Variants of an antibody Fv against Mini-ribonuclease 3

The binder covered a largely polar surface of Mini-ribonuclease 3 from Bacillota, made up of exposed helices and an acidic loop near the C-terminus. No experiments were involved: all structures and binding effects were computational predictions.

Target sequence: MMDYRQINPLLLAYVGDAVFDLYVRAKLVKTMQLPVQELHKKATHYVRAAGQDAALQRLQSQLTETEAEIVRRGRNTKSRVPKNTGPAAYRRATGFEALLGWLYLTGQKARLEELLAQLAIGEEDEK

Starting Fv: VH: QVQLVQSGAEVKKPGASVKVSCKASGWTRNSKLIHWVRQAPGQGLEWMGYIPPYAGTKKYNEKFRGKATMTSDTSASTAYMELSSLRSDDTAVYYCARHILKHNGFGYWGQGTTVTVSS VL: DIVMTQSPSTLSASVGDRVTITCKASQDVNNQLAWYQQKPGKAPKLLISDATSKASGVPSRFSGSGSGTEFTLTISSLQPDDFATYFCQQYGSNTWTFGQGTKLEIK

Here is the predicted structure of the unmutated complex.
Amino acid sequence: MMDYRQINPLLLAYVGDAVFDLYVRAKLVKTMQLPVQELHKKATHYVRAAGQDAALQRLQSQLTETEAEIVRRGRNTKSRVPKNTGPAAYRRATGFEALLGWLYLTGQKARLEELLAQLAIGEEDEK
Amino acid sequence: QVQLVQSGAEVKKPGASVKVSCKASGWTRNSKLIHWVRQAPGQGLEWMGYIPPYAGTKKYNEKFRGKATMTSDTSASTAYMELSSLRSDDTAVYYCARHILKHNGFGYWGQGTTVTVSS
Amino acid sequence: DIVMTQSPSTLSASVGDRVTITCKASQDVNNQLAWYQQKPGKAPKLLISDATSKASGVPSRFSGSGSGTEFTLTISSLQPDDFATYFCQQYGSNTWTFGQGTKLEIK
């Protein structure tokens, strides 16, 4: 298995960005019957840095020690923060993406799906 | 609709075991976690851990490791918690709970199962 | 484990009063905090999640604020139905913990 300490966390996040975007789009298409423009607006809510930060906050108590370390390394990686995004939220989003990229690249598909399913993408609370 | 219905009250002697059930109406093949929380008489709430509906990662609060065993029967939409080697200080109300979809706050609670351990 | 300390432990108040209950975490939990109301013989009821987000069906007089290590539940004008015990809970660490509770009694 690839050692996460030997890979630049930004490269893990690079892959993780695509993994999460694909998951969100696929989940919304499966759960909603909306025009593409409306699905895109909903997808953007989840995949932007603030959405990813919220996802990480939701999941972080469920992470293994190794997974938490991968997130921490991604969060602590120095990178330029986009202008209209809070620095802390952006860094936590990078940590989230690094985790997803790691799980994907190491073939941990079941674990990846277990975590992402907790986010309830496209679902609404019962009233 | 999510409803959590627990098994009835239990009276046990020290050294016995008890198994509490939590049937999650509407708990289909989704991957939502069921949590267990206890409340001793006149005391606050203690989180005991969580279990996914099937093949997934359980987590125990270390305080209850070895005392509590969580299992599930996905086909019956039921989570179980077994308490072993009961002592009088295991007397409590035991709740199952599920978080709301958006956040980890527990929006759905079972009615509670009172377990009384007395000689 | 993160210790959650509520204050006060008991609060006496009258209908119409504004009350504030605080919850302090021994470590930073970001916004990963909930507030619950519990009446005798009943399961807790979720009031607030993620520090500030009101749960469905919760009256507007309830509000939550704070982040990091200090959090506040405010009831702007007490109603008879609000006399109960209130708990905070953090879910920002590996072991989730509750505060010891605040009993809100009629004066």

Binder residues are marked HC (heavy chain) or LC (light chain), unmarked residues belong to the target, and numbering is sequential along each chain. Each trial was built on, and compared with, the best design up to that point, termed the reference.

With glutamine in place of HC Asn104, the Fv was predicted to bind the target far more loosely. This CDR-H3 asparagine had rested against Arg58 and hydrogen-bonded to its backbone and side chain. The variant could not be positioned reliably, but since glutamine retains the amide, its extra length may have been the difficulty.

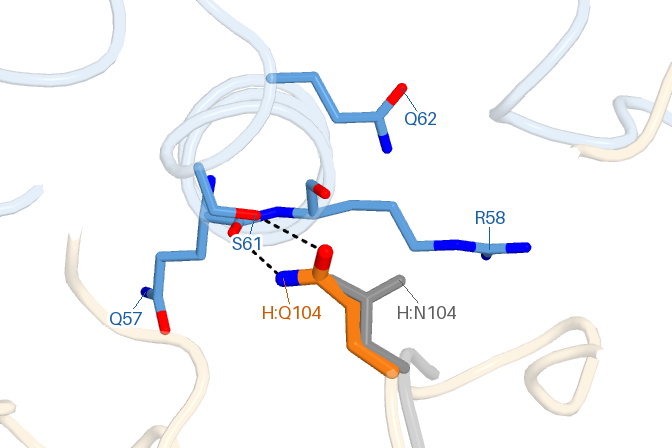
Glutamine (orange) in place of HC Asn104 (gray), with target Gln57, Arg58, Ser61 and Gln62 (blue). These views use one predicted model apiece and draw its polar contacts as dashes; some don't hold up in repeat predictions, and the text doesn't count them.

For isoleucine in place of HC Lys32 and tryptophan in place of HC Asn104, computed binding was far weaker. The changes removed a CDR-H1 lysine that had formed a salt bridge with Glu123 and put a bulky ring at the position facing Arg58. The new contacts were uncertain, and the two effects could not be separated.

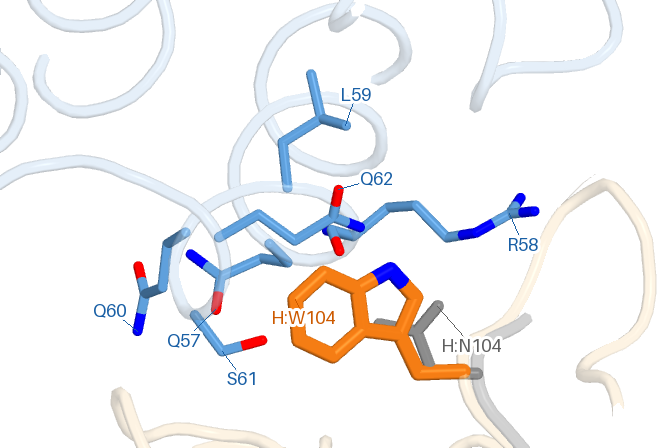
Tryptophan in place of HC Asn104, overlaid on the reference pose, with target Gln57 through Gln62.

Threonine in place of HC Asn104, with histidine in place of LC Gln32, rendered the Fv far less potent in predicted binding. The original residues had engaged helical neighbours, Arg58 from CDR-H3 and Gln57 from CDR-L1. No dependable model of the complex emerged to show which disturbance mattered more.

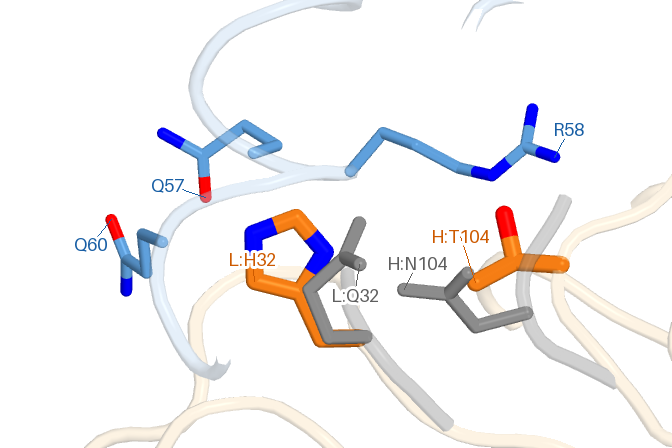
Threonine in place of HC Asn104 and histidine in place of LC Gln32, overlaid on the reference pose, with target Gln57, Arg58 and Gln60.

With aspartate in place of HC Lys102, the Fv was expected to bind much more loosely. This CDR-H3 lysine had hydrogen-bonded to Arg58 through its own backbone. The variant's placement was unresolved, although a negative charge would plausibly be unwelcome near the target's acidic loop.

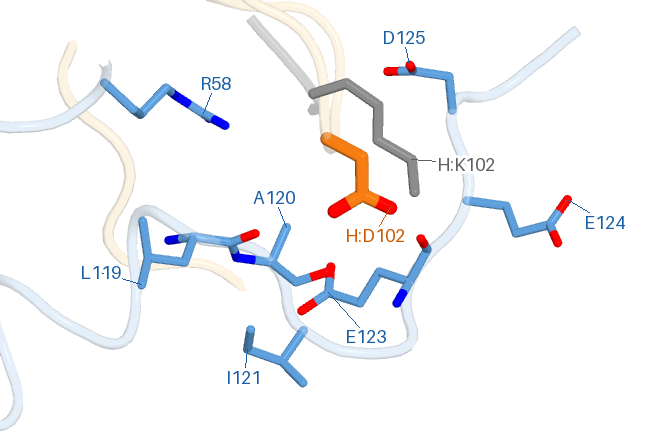
Aspartate in place of HC Lys102, overlaid on the reference pose, with target Arg58, Glu123, Glu124 and Asp125.

For asparagine in place of HC Pro52, computed binding was far tighter. The CDR-H2 proline had made no persistent contact, whereas asparagine hydrogen-bonded to Glu114. An amide can donate to a carboxylate as proline cannot, which probably contributed. HC Ala55 also settled against Glu114, HC Leu33 met Gln62, and HC Tyr108 bonded to the Glu126 backbone. HC Thr57 lost its backbone bond to Glu114, and HC Asn104 lost part of its hold on Arg58. This variant became the reference.

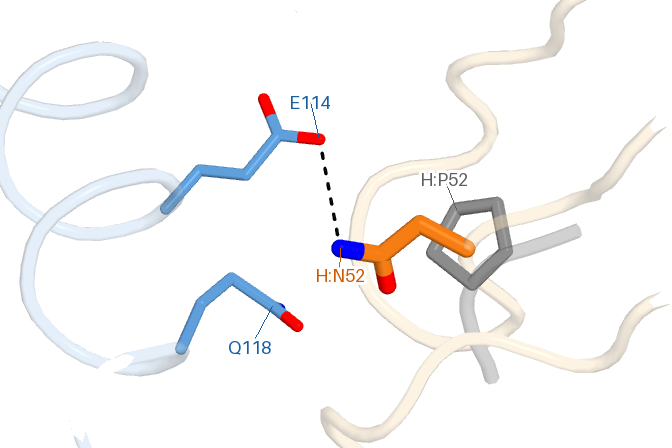
Asparagine in place of HC Pro52, with target Glu114 and Gln118.

Tryptophan in place of HC Lys102 made the Fv a far less potent binder in the prediction. Without a reliable pose, the fate of the backbone bond to Arg58 was unknown. Taken with the aspartate trial, the result suggested that lysine's flexibility or positive charge mattered, although its bond had come from the main chain.

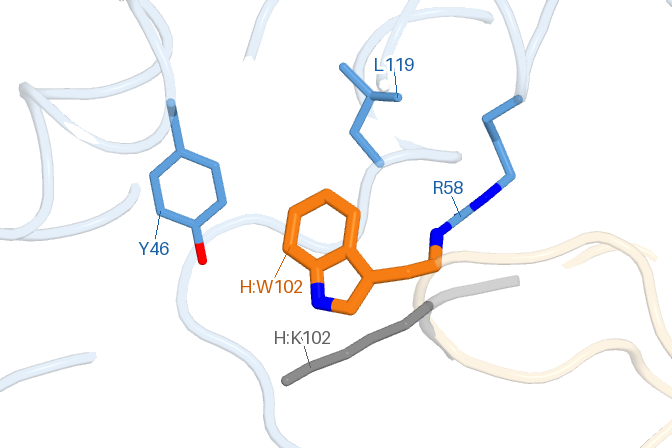
Tryptophan in place of HC Lys102, with target Tyr46, Arg58 and Leu119.

With glycine in place of HC Leu101, the modelled Fv bound far more loosely. This CDR-H3 leucine had lain against Ala120, Glu123, Glu124 and Asp125 while its backbone bonded to Arg58 and Asp125. Glycine offered only a backbone bond to Glu126, which lost its contacts with HC Val2 and HC Tyr108. Reduced packing and a floppier loop probably outweighed the renewed contacts between HC Asn104 and Arg58.

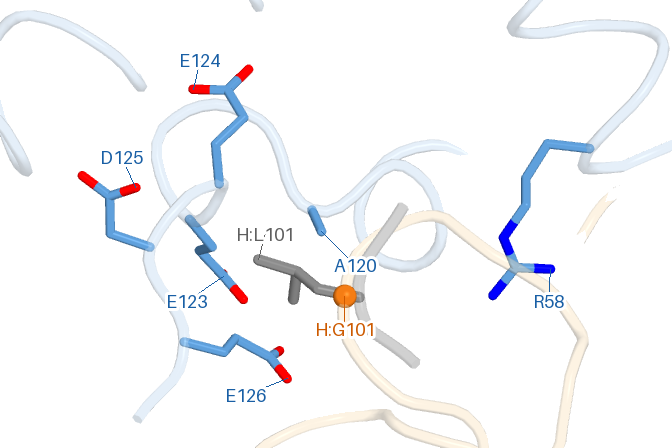
Glycine in place of HC Leu101, with target Arg58, Ala120 and Glu123 through Glu126.

For glycine in place of HC Ser31 and alanine in place of LC Ser93, computed binding was tighter. The CDR-H1 glycine only grazed Ala117 and Gln118, lacking serine's backbone bond to Gln118, while the CDR-L3 position brushed Ser61 before and after. The benefit may have been indirect: HC Arg98 gained a salt bridge with Glu126 and HC Asn104 regained a bond to Arg58, although HC Leu33 left Gln62. Neither change could be credited alone, and both were carried forward.

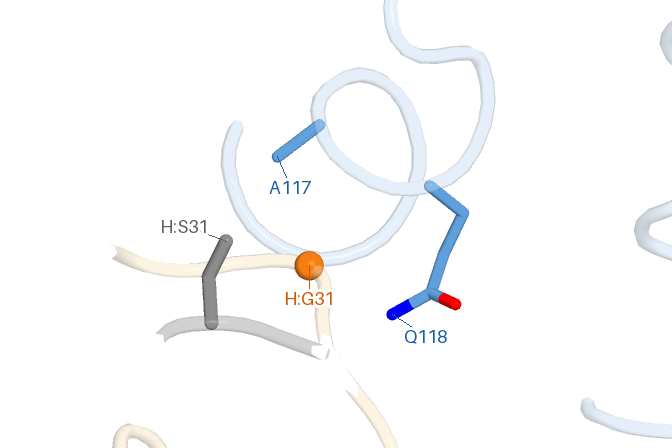
Glycine in place of HC Ser31, with target Ala117 and Gln118.

Arginine in place of HC Asn104, with leucine in place of LC Trp96, left the Fv far less potent in computed binding. The asparagine had bonded to Arg58, and the CDR-L3 tryptophan had covered and bonded to Ser61. No trustworthy pose was obtained. A long cation beside Arg58 was a plausible liability, but was not tested alone.

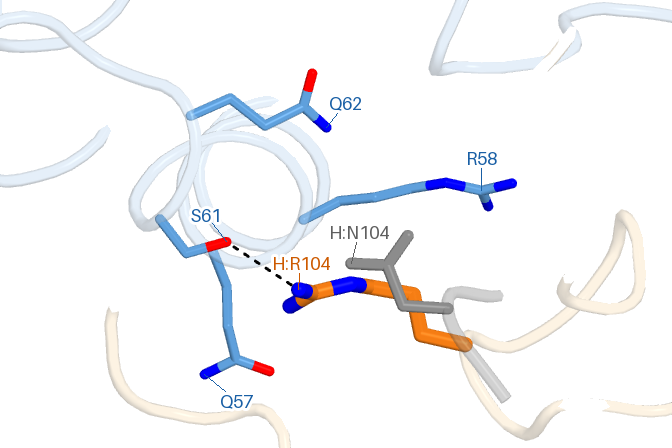
Arginine in place of HC Asn104, with target Gln57, Arg58, Ser61 and Gln62.

With glycine in place of HC Leu33, the Fv was predicted to hold the target far more loosely. The CDR-H1 leucine had packed against Gln118, whereas glycine made no lasting contact. At Glu114, HC Ala55 gained a backbone bond and HC Thr57 lost its packing. Removing the side chain probably left a gap against the helix.

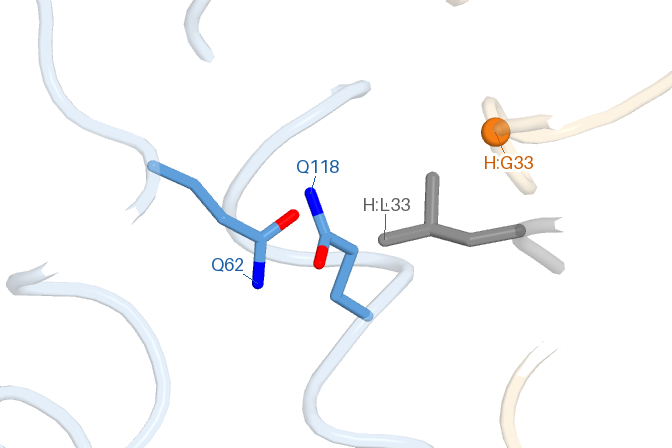
Glycine in place of HC Leu33, with target Gln62 and Gln118.

For methionine in place of HC Asn30 and lysine in place of HC Thr57, computed binding was far weaker. The methionine in CDR-H1, like the asparagine, merely skimmed the target. In CDR-H2, lysine still lay against Glu114 but lacked threonine's hydrogen bond and brought its charge near Arg111, suggesting repulsion. HC Arg98 and HC Tyr108 also lost their links to Glu126, and LC Trp96 its bond to Ser61. Neither change was examined separately.

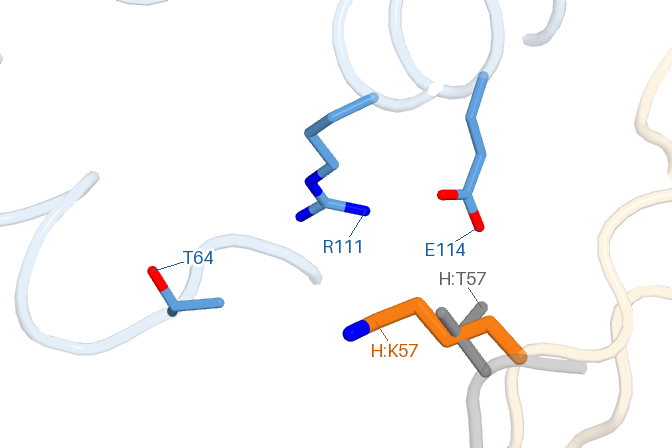
Lysine in place of HC Thr57, with target Thr64, Arg111 and Glu114.

Aspartate in place of HC Asn30, with leucine in place of HC Asn52, greatly reduced predicted binding potency. Aspartate gave up a glancing contact with Ala117. Leucine touched Glu114 but could not hydrogen-bond to it, and both the HC Ala55 contact there and the HC Arg98 salt bridge disappeared. This fitted a preference for a donor facing Glu114, although the aspartate may also have contributed.

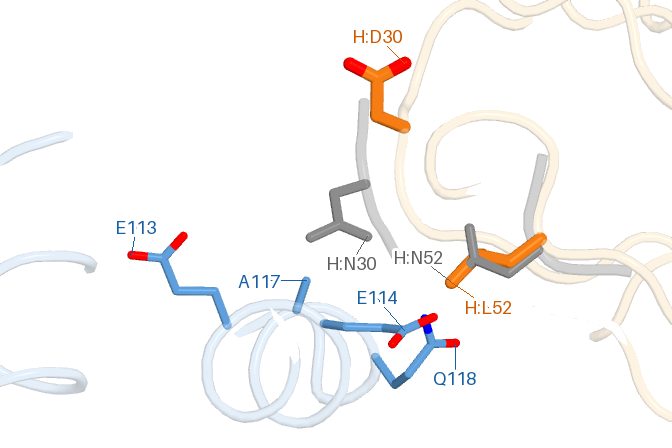
Leucine in place of HC Asn52 and aspartate in place of HC Asn30, with target Glu114, Ala117 and Gln118.

With glutamine in place of HC Tyr108 and asparagine in place of LC Gln32, the Fv was expected to bind far more loosely. The CDR-H3 tyrosine had bonded to the Glu126 backbone, and LC Gln32 had leaned on Gln57. The shorter replacements may have fallen out of reach, but the complex was too uncertain to tell.

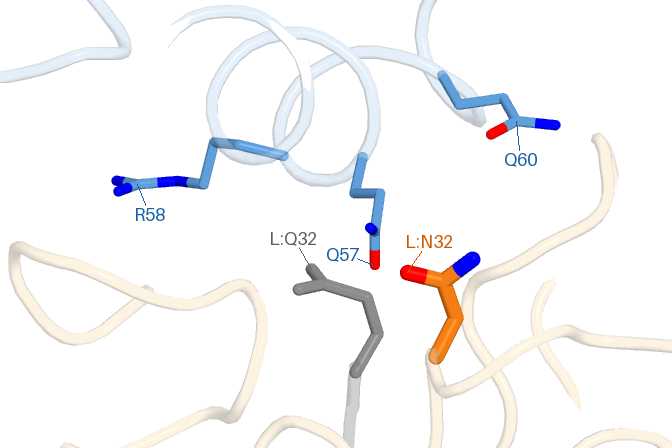
Asparagine in place of LC Gln32, with target Gln57, Arg58 and Gln60.

For lysine in place of HC Arg98, computed binding was weaker. The arginine, at the base of CDR-H3, had formed a salt bridge with Glu126, whereas lysine found no stable partner on the target. Charge alone thus seemed insufficient without arginine's longer reach and broad guanidinium group.

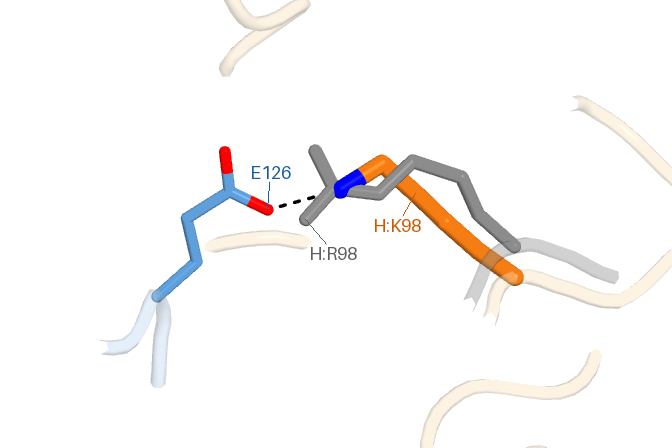
Lysine in place of HC Arg98, with target Glu126.

Tryptophan in place of HC Asn104, with leucine in place of LC Asn94, rendered the Fv far less potent in modelled binding. HC Asn104 had bonded to Arg58, while LC Asn94 in CDR-L3 had scarcely reached Ser61. The new arrangement was unresolved. Crowding near Arg58 would fit the earlier tryptophan trial, though each included a second change.

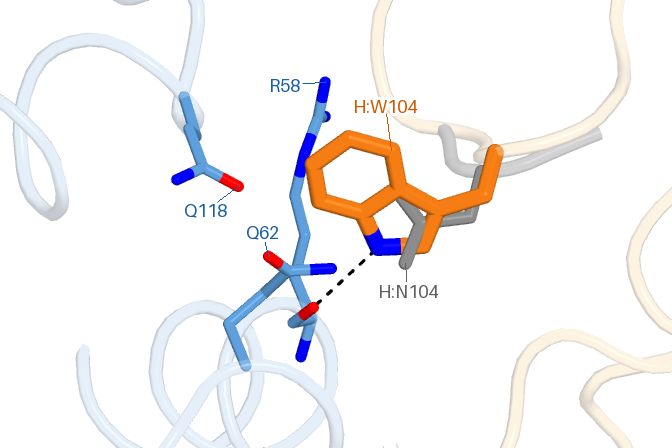
Tryptophan in place of HC Asn104, with target Arg58, Gln62 and Gln118.

With histidine in place of HC Lys102 and aspartate in place of LC Gln32, the Fv was predicted to bind much more loosely. The original residues had contacted Arg58 and Gln57, respectively, and their replacements could not be placed with confidence. Both changes made the binder more negative, possibly a disadvantage near the acidic loop.

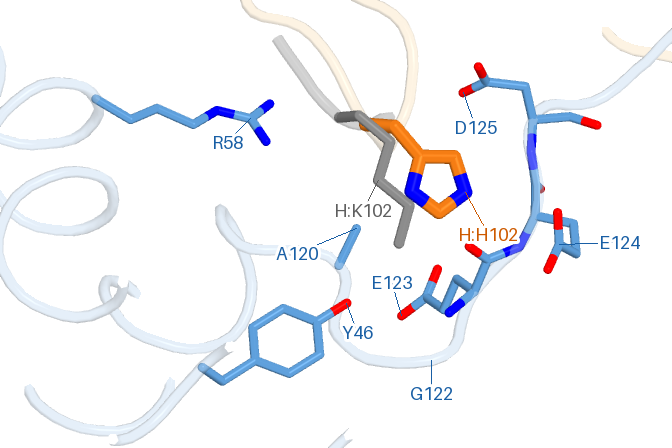
Histidine in place of HC Lys102, overlaid on the reference pose, with target Tyr46, Arg58 and Glu123 through Asp125.

For tyrosine in place of HC Lys32 and leucine in place of LC Trp96, computed binding was tighter. Tyrosine exchanged the Glu123 salt bridge for a hydrogen bond to Glu126, whose backbone lost its bond from HC Tyr108. Leucine kept only a faint contact with Ser61. Meanwhile HC Arg29 came to rest on Glu123 and bonded to the Ala117 backbone, despite approaching the like-charged Lys27. This rearrangement of CDR-H1 may have explained the gain, but neither change was isolated. Both were retained.

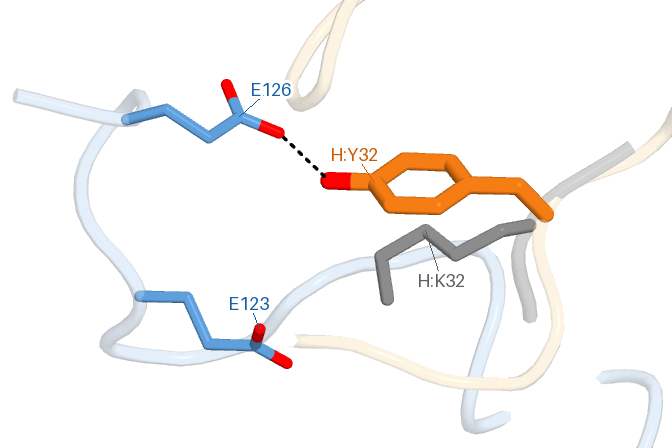
Tyrosine in place of HC Lys32, with target Glu123 and Glu126.

This last variant was the best overall, with a confidently modelled interface and far better predicted binding than the starting Fv. It carried HC Gly31, HC Tyr32, HC Asn52, LC Ala93 and LC Leu96.

Final Fv: VH: QVQLVQSGAEVKKPGASVKVSCKASGWTRNGYLIHWVRQAPGQGLEWMGYINPYAGTKKYNEKFRGKATMTSDTSASTAYMELSSLRSDDTAVYYCARHILKHNGFGYWGQGTTVTVSS VL: DIVMTQSPSTLSASVGDRVTITCKASQDVNNQLAWYQQKPGKAPKLLISDATSKASGVPSRFSGSGSGTEFTLTISSLQPDDFATYFCQQYGANTLTFGQGTKLEIK

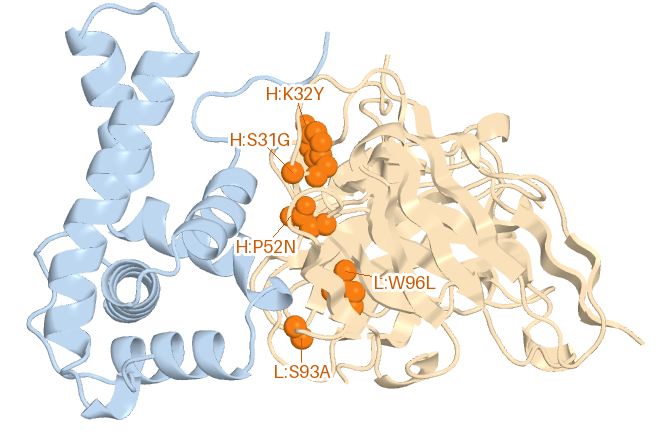
The final complex, with the target pale blue, the binder pale orange and side chains differing from the start as orange spheres.

Overall, the predictions favored a CDR-H3 that spanned Arg58 and the acidic loop, with arginine at HC 98 to reach Glu126, leucine at HC 101 for packing, lysine at HC 102, and a compact asparagine at HC 104 to bond with Arg58. Along the helix bearing Glu114 and Gln118, they favored small hydrogen-bond donors at HC 52 and, less certainly, HC 57, together with leucine's bulk at HC 33. Paired changes lent more tentative support to glycine at HC 31, tyrosine at HC 32 and glutamine at LC 32 against Gln57, while alanine at LC 93 and leucine at LC 96 were accommodated near Ser61. The predictions disfavored reducing either heavy-chain packing leucine to glycine, shortening HC Arg98 to lysine, and every replacement tried at HC 102 or HC 104. Variants with a nonpolar side chain at HC 52, or a positive charge at HC 57 near Arg111, were likewise predicted to bind more weakly.